# Side-chain swaps in an antibody against an Ada metal-binding domain protein

A lone tryptophan sits in a helix near the C-terminus of the target, a bacterial Ada DNA repair metal-binding domain-containing protein. Its broad ring is the landmark of the site approached here by an antibody Fv. All structures and rankings that follow are computed, and none has been checked by experiment.

Target sequence: MYTLLGGDGVPYQSPTPGTFGGYKPMRIYGRLDCRSALRHIAAGHYVPHRVFFADEVTAVTAGYRPCARCLPAAYREWKQQS

Starting Fv: VH: QVQLQESGPGLVKPSETLSLTCTVSGFSYRLLLIHWVRQAPGKGLEWLGVINYARRTYYNTPFTSRLTISVDTSKNQFSLKLSSVTAADTAVYYCARQHDSAFQHWGQGTLVTVSS VL: EIVLTQSPDFQSVTPKEKVTITCRASQSVDSNLHWYQQKPDQSPKLLIKHASTLESGIPSRFSGSGSGTDFTLTINSLEAEDAATYYCQQSQGSLYTFGQGTKLEIK

Folding the sequences together gives this model.
Amino acid sequence: MYTLLGGDGVPYQSPTPGTFGGYKPMRIYGRLDCRSALRHIAAGHYVPHRVFFADEVTAVTAGYRPCARCLPAAYREWKQQS
Amino acid sequence: QVQLQESGPGLVKPSETLSLTCTVSGFSYRLLLIHWVRQAPGKGLEWLGVINYARRTYYNTPFTSRLTISVDTSKNQFSLKLSSVTAADTAVYYCARQHDSAFQHWGQGTLVTVSS
Amino acid sequence: EIVLTQSPDFQSVTPKEKVTITCRASQSVDSNLHWYQQKPDQSPKLLIKHASTLESGIPSRFSGSGSGTDFTLTINSLEAEDAATYYCQQSQGSLYTFGQGTKLEIK
Repeated sequence: MYTLLGGDGVPYQSPTPGTFGGYKPMRIYGRLDCRSALRHIAAGHYVPHRVFFADEVTAVTAGYRPCARCLPAAYREWKQQS
Repeated sequence: QVQLQESGPGLVKPSETLSLTCTVSGFSYRLLLIHWVRQAPGKGLEWLGVINYARRTYYNTPFTSRLTISVDTSKNQFSLKLSSVTAADTAVYYCARQHDSAFQHWGQGTLVTVSS
Repeated sequence: EIVLTQSPDFQSVTPKEKVTITCRASQSVDSNLHWYQQKPDQSPKLLIKHASTLESGIPSRFSGSGSGTDFTLTINSLEAEDAATYYCQQSQGSLYTFGQGTKLEIK
């Protein structure tokens, strides 16, 4: 079983792993393999704050923004609407 | 520029359904989060719910049985329907766009009065 | 449900004075607490996001502080146009909530 976040920001148990990762303190979502995000988390003094989403729509609904580095097209779209 | 505009009838009879639309412009729809918030005369703000462009919705608990929030992507319109209304549902209704976690953009609001 | 309790409900204030409004959450909201200003017959306007980040275009006399459960909105040197109702709002929980509001009037 895997712990994922729903679009309402509430944790739930899933037999299927998430397809996107999130960094809860900054409300940023990205690819699971985003090396920049993982390296930043590992290098800091942070407790693991990583969350997981079933899909991008779920992450967006939960109020997370796309990572500028691993999702640059989505981030540009998001930023242009600021 | 981001713009939100609420519209709908200003008067609704008790027990009927309140129906409003929010027309939205200036956004990419894939990242769009639209909330509905209401304010009874002289009272505070009350969050009703949220919808995204993929039609996923979350409702405030007191409204889960009466509230429907939807989107028509062909018209760039978000809709709110509240069934079985009473005088307690008289309020100004706002749509608001969430960006960077906060409600950055608000419509001007539309007053709905529930009266016989 | 996360309840936000503001204090005071109402305050009559003198221009140029410092005004402090508090918001207390019934459980931790980390820094996911935002402040809005609402003038009569107008829509709410975002002032502060994430407890302390001033929104673009908002005067620097407004500031926010706090984390967890206790938050403060401060207006340094109040101006007449700051007469309004102020709301805190949290985006931490599954259901968003607002404080009950704090109305400021000018003496």

Binder residues are marked HC (heavy chain) or LC (light chain) and numbered sequentially along each chain. Residues without a chain label belong to the target.

In the starting model, CDR-H1 and CDR-H3 surround Trp78 and its neighbours. CDR-H2 lies along the helix bearing Val57 and Thr61, while CDR-L3 reaches Asp8 and Arg27. This design is the current lead, and each step builds on whichever design holds that place.

## Step 1: HC N52Y/R56H

With HC N52Y/R56H, the design ranks far worse. In the current lead, HC Asn52 hydrogen-bonds to Thr61. Nearby in CDR-H2, HC Arg56 forms a salt bridge with Asp55, rests against Val57 and hydrogen-bonds to Thr58.

The variant cannot be placed reliably on the target. Tyrosine may crowd the helix, and histidine lacks arginine's reach and dependable charge, but the two effects cannot be separated. Neither swap is kept.

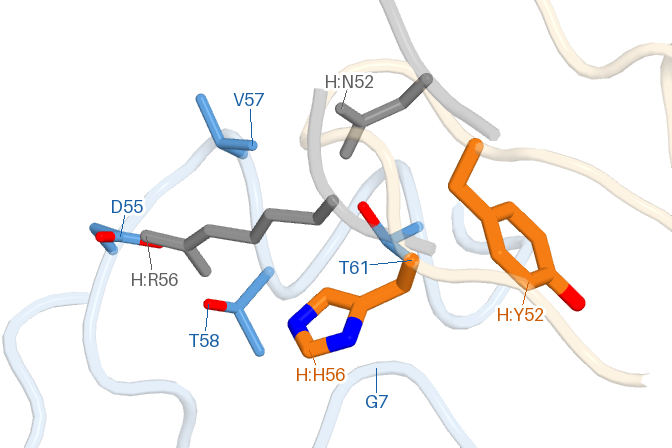
HC N52Y/R56H near Asp55, Val57, Thr58 and Thr61, with old side chains in gray, new ones in orange and target residues in blue. Here and below, any dashes link polar atoms that lie close in one sampled model; some don't hold up in repeat predictions, and the text doesn't count them.

## Step 2: LC Q92E/S94L

Predicted affinity increases greatly with LC Q92E/S94L in CDR-L3. Where LC Gln92 offers a hydrogen bond to Arg27, LC Glu92 forms salt bridges with Lys24 and Arg27, along with a backbone hydrogen bond to the latter. LC Leu94 lies against Asp8 as the serine does, and adds a hydrogen bond between their backbones.

A carboxylate is a natural partner for this basic patch, although either swap could supply the gain. The variant becomes the current lead.

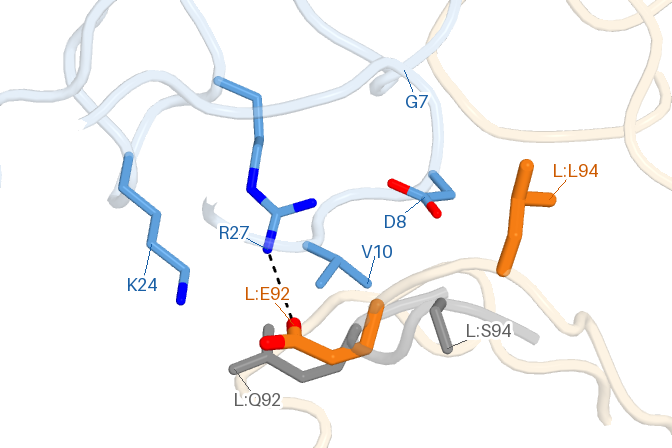
LC Q92E/S94L with the target's Asp8, Lys24 and Arg27.

## Step 3: HC Y58D/H99G

The pair HC Y58D/H99G ranks far worse and is dropped. In the current lead, HC Tyr58 of CDR-H2 spans Gly7, Asp8 and Thr61. HC His99 of CDR-H3 nestles against Trp78, Gln81 and Ser82 and hydrogen-bonds to the Trp78 backbone.

With both rings gone, no trustworthy pose emerges. Aspartate may be repelled by Asp8, while glycine removes a packing surface and may loosen its loop.

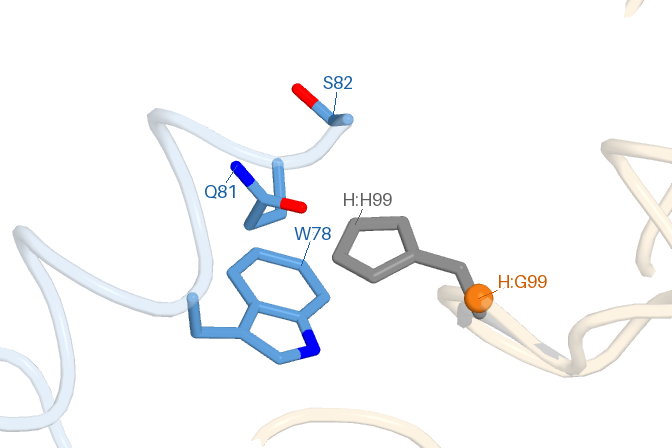
HC H99G beside Trp78, Gln81 and Ser82, with the variant overlaid on the earlier pose.

## Step 4: HC H99L

On its own, HC H99L sharply decreases predicted affinity. HC Leu99 keeps none of the histidine's contacts with Trp78, Gln81 and Ser82, finds no stable replacement, and the binder shifts.

Hydrophobic bulk alone appears insufficient here. A flat ring probably fits beside the tryptophan better than a branched chain does, and the current lead keeps its histidine.

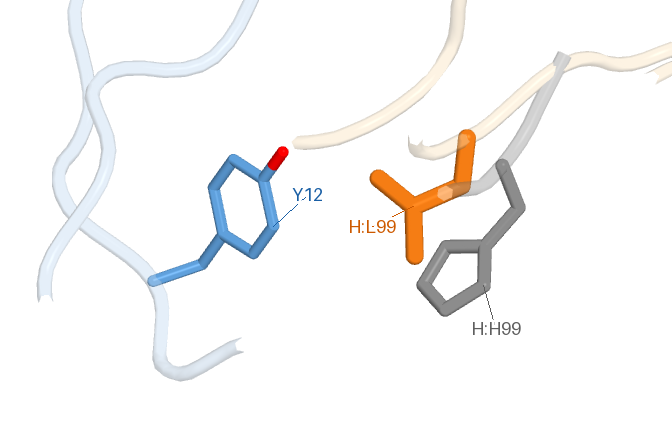
HC H99L and the target's Tyr12, with the old binder overlaid on the new pose.

## Step 5: HC N52P/LC N32Y

Combining HC N52P with LC N32Y gives a design that ranks worse. HC Pro52 still touches Thr61 but cannot make the asparagine's hydrogen bond, and HC Arg56 loses its polar links to Asp55 and Thr58. In CDR-L1, LC Asn32 only grazes Arg27, whereas LC Tyr32 lies against it and hydrogen-bonds to the Pro25 backbone.

The losses in CDR-H2, perhaps from proline reshaping the loop, seem to outweigh the added light-chain contacts. Both swaps are discarded.

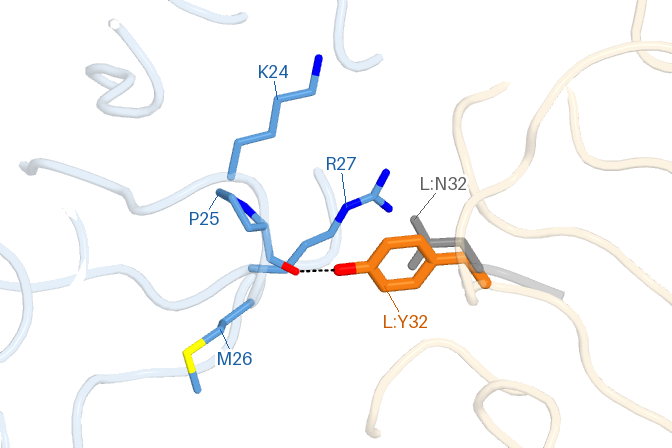
LC N32Y beside the target stretch from Lys24 to Arg27.

## Step 6: HC Y58K

The single swap HC Y58K ranks far worse, leaving the current lead in place. The tyrosine covers Gly7, Asp8 and Thr61, but the lysine variant has no dependable pose.

A positive charge might look attractive beside Asp8. The result suggests that this spot instead rewards a broad, rigid surface, which a flexible lysine cannot supply.

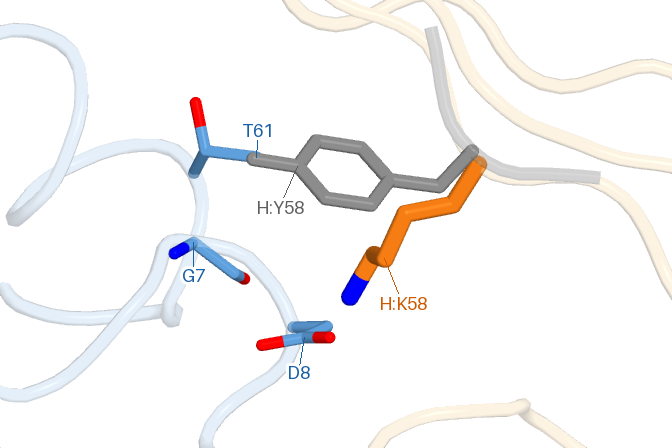
HC Y58K near Gly7, Asp8 and Thr61, with the variant superimposed on the earlier pose.

## Step 7: HC R30S/H99F

Predicted affinity decreases with HC R30S/H99F. HC Arg30 in CDR-H1 forms salt bridges with Glu56 and Glu77, while serine manages only a hydrogen bond to Glu77. HC Phe99 preserves the packing against Trp78, Gln81 and Ser82 but gives up histidine's hydrogen bond. Elsewhere, HC Asn52 gains packing against Thr61.

The ring thus holds contacts that leucine loses in step 4. The decline could reflect the missing polar interactions at either position, and neither swap carries forward.

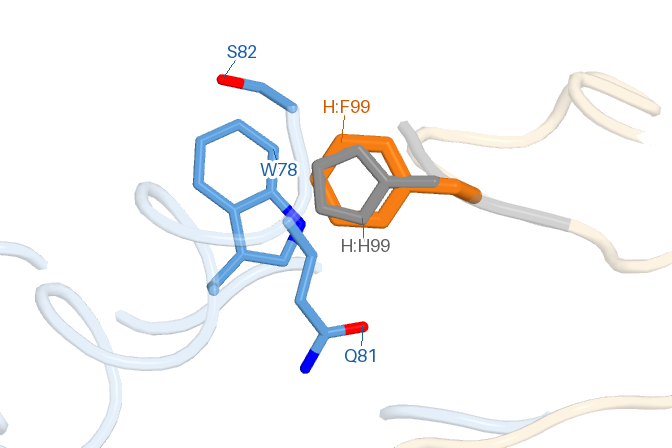
HC H99F with Trp78, Gln81 and Ser82.

## Step 8: HC L31K/N52Y

The HC L31K/N52Y variant ranks far worse and is set aside. In the current lead, HC Leu31 touches Glu56 and Val60, and HC Asn52 meets Val57 while hydrogen-bonding to Thr61. The variant's placement is too uncertain to assign contacts.

Burying a lysine against Val60 could be costly. HC Tyr52 also features in the similar result of step 1, which makes it a suspect, though neither step isolates it.

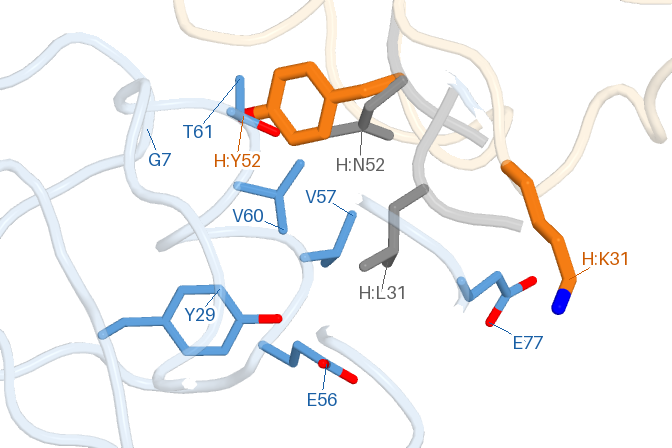
HC L31K/N52Y overlaid on the earlier pose, near Glu56, Val57, Val60 and Thr61.

## Step 9: HC Y58H

A large decrease in predicted affinity follows HC Y58H. The histidine still contacts Gly7 and Asp8 but no longer reaches Thr61.

An aromatic ring is apparently not enough by itself. Tyrosine's greater size probably lets it bridge the target's N-terminal loop and the neighbouring helix, and it stays in the current lead.

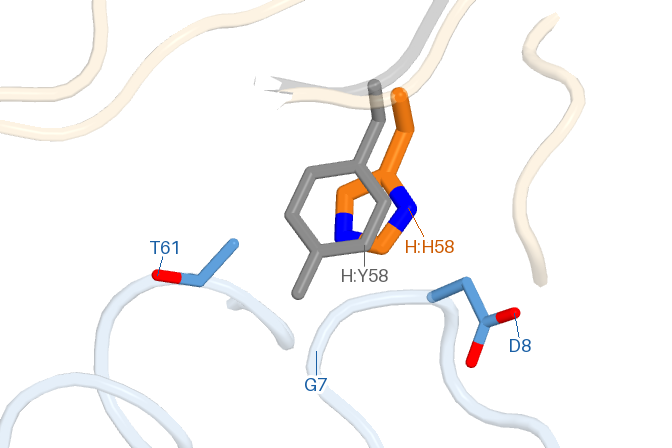
HC Y58H with Gly7, Asp8 and Thr61.

## Step 10: HC L31F

HC L31F ranks better. The leucine in CDR-H1 contacts Glu56 and Val60, whereas HC Phe31 settles among Val60, Pro66, Ala74, Glu77 and Trp78. Its neighbour HC Arg30 also comes to rest on Ala74.

The larger ring likely fills this mostly nonpolar hollow between helices more completely. As the only swap, it earns the credit, and the variant becomes the current lead.

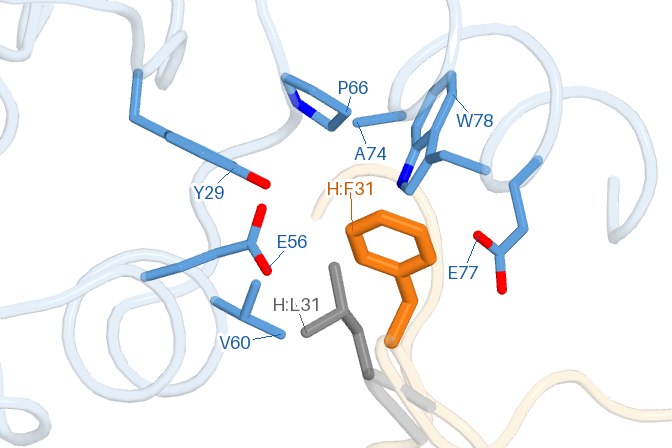
HC L31F among Val60, Pro66, Ala74, Glu77 and Trp78.

## Step 11: HC Y58T/LC N32D

Together, HC Y58T and LC N32D decrease predicted affinity. HC Thr58 merely brushes Gly7 and Asp8, losing tyrosine's contact with Thr61 and its hydrogen bond to the Gly7 backbone.

LC Asp32 turns a marginal contact with Arg27 into a salt bridge, but LC Glu92 loses its own bridge to that residue, so the acids may be competing. LC Leu94 gains contact with Gly9 while losing its backbone hydrogen bond to Asp8. The current lead stands.

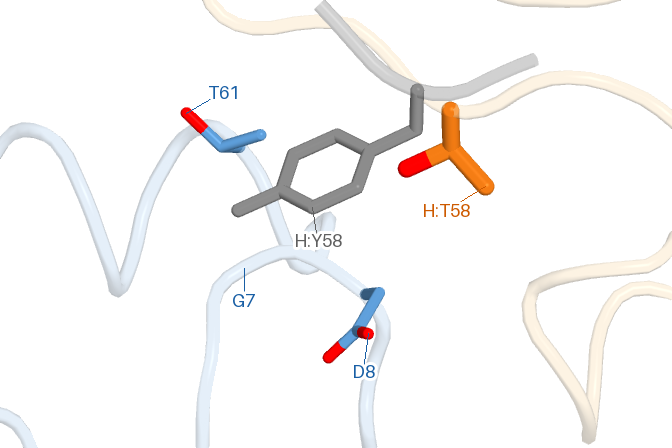
HC Y58T beside Gly7, Asp8 and Thr61.

## Step 12: HC F27Y/F31R

After HC F27Y/F31R, the design ranks about the same. HC Phe27 skims Gln81, and the tyrosine has no lasting target contact. HC Arg31 leaves the hollow beside Trp78 that phenylalanine occupies, forming a salt bridge with Asp8 and touching Val10.

The binder adopts a different pose, so the tie is no evidence that the hollow accepts arginine. The swaps are not kept.

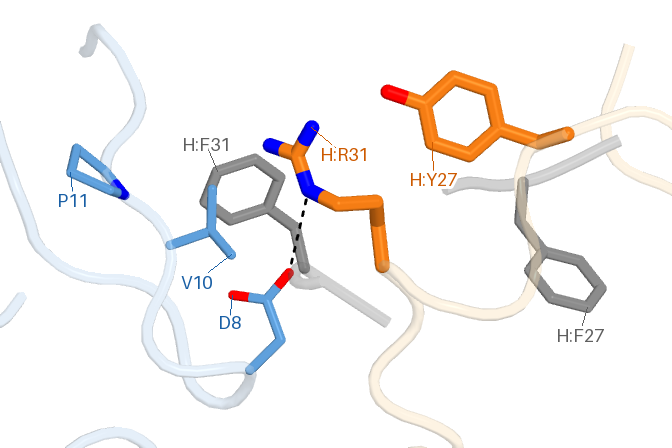
HC F27Y/F31R with Asp8, Val10 and Pro11, the old binder superimposed on the new pose.

## Step 13: HC G26S/L33V

Predicted affinity is essentially unchanged by HC G26S/L33V. HC Ser26 hydrogen-bonds to Gln81, which the glycine hardly reaches, and HC Val33 covers Val60 and Thr61 as the leucine does.

Elsewhere, HC Asn52 and HC Tyr53 replace HC Arg56 against Val57, and HC Gln98 hydrogen-bonds to the Val60 backbone, while HC Ser28 lets go of Gln81. Gains and losses appear to cancel, and the current lead is retained.

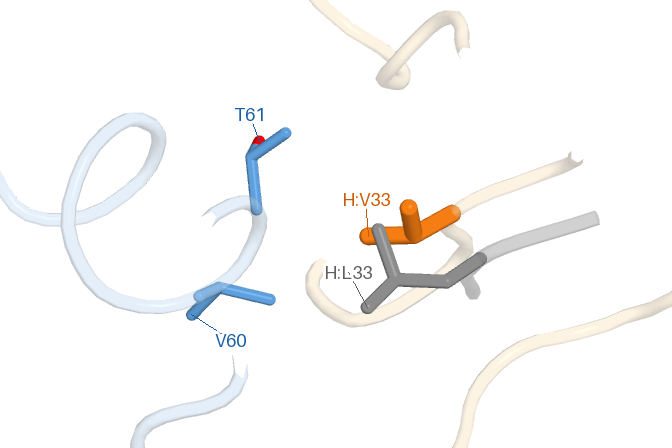
HC L33V next to Val60 and Thr61.

## Step 14: HC Y53S/LC G93R

The design carrying HC Y53S and LC G93R ranks better. HC Tyr53 has no consistent target contact, and the serine only just reaches Val57. LC Gly93 grazes Asp8, whereas LC Arg93 lies against Val10, plausibly through the nonpolar part of its side chain.

HC Ser101 gains a hydrogen bond to the Gly63 backbone. However, HC Arg56 loses Val57 and Thr58, and HC Tyr58 loses its hydrogen bond to Gly7. These mixed changes do not clearly explain the improvement. Both swaps enter the current lead.

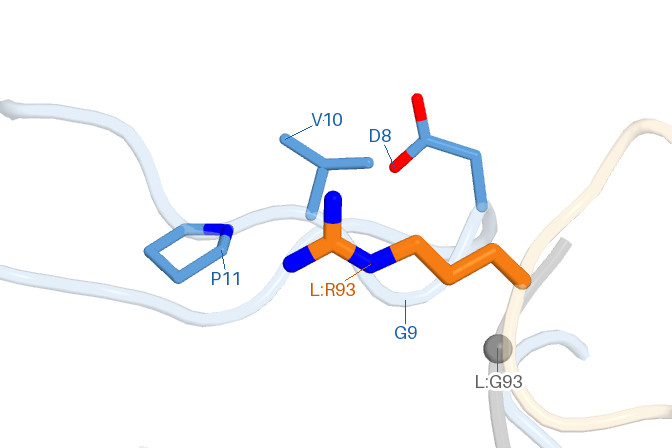
LC G93R beside Asp8, Gly9, Val10 and Pro11.

## Step 15: HC Q104Y

HC Q104Y leaves the ranking about level. The glutamine in CDR-H3 has only glancing contact with Gln81 and Ser82, and the tyrosine makes none that persists. This position probably lies too near the rim to matter much, and the swap is not adopted.

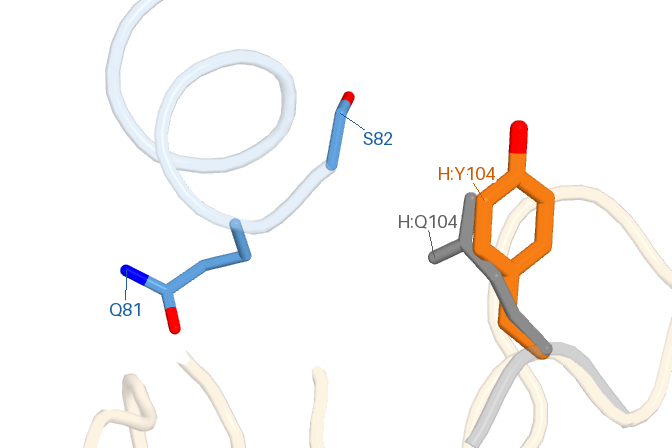
HC Q104Y with Gln81 and Ser82.

## The resulting design: HC L31F/Y53S and LC Q92E/G93R/S94L

The best design overall comes from step 14 and includes the swaps of steps 2 and 10. It ranks far better than the start, and its interface is predicted with confidence.

Final Fv: VH: QVQLQESGPGLVKPSETLSLTCTVSGFSYRFLLIHWVRQAPGKGLEWLGVINSARRTYYNTPFTSRLTISVDTSKNQFSLKLSSVTAADTAVYYCARQHDSAFQHWGQGTLVTVSS VL: EIVLTQSPDFQSVTPKEKVTITCRASQSVDSNLHWYQQKPDQSPKLLIKHASTLESGIPSRFSGSGSGTDFTLTINSLEAEDAATYYCQQSERLLYTFGQGTKLEIK

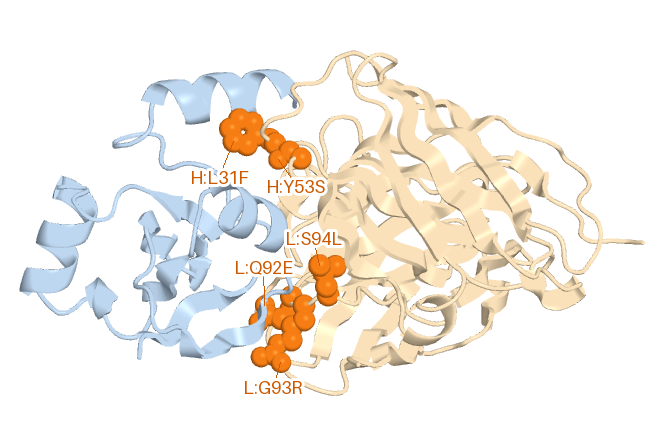
The whole final complex, with the target in pale blue, the binder in pale orange and side chains that differ from the start as orange spheres.

## What this target wants from a binder

The predictions favor rings matched to their surroundings. HC Phe31 fills the hollow between Val60 and Trp78, HC Tyr58 spans Asp8 and Thr61, and HC His99 combines packing with hydrogen bonding at the target's C-terminus. An aliphatic residue at HC position 33 covers Val60 and Thr61.

Around these, the favored designs pair opposite charges: HC Arg30 with Glu56 and Glu77, and LC Glu92 with Lys24 and Arg27. They also keep the small, polar HC Asn52 at Thr61 and set LC Arg93 and LC Leu94 against Val10 and Asp8. These preferences rest on paired swaps and are less certain.

The predictions most clearly disfavor lysine or histidine at HC position 58 and leucine at HC position 99. Paired swaps also argue against short side chains at HC position 58, tyrosine or proline at HC position 52, and an extra acid competing for Arg27.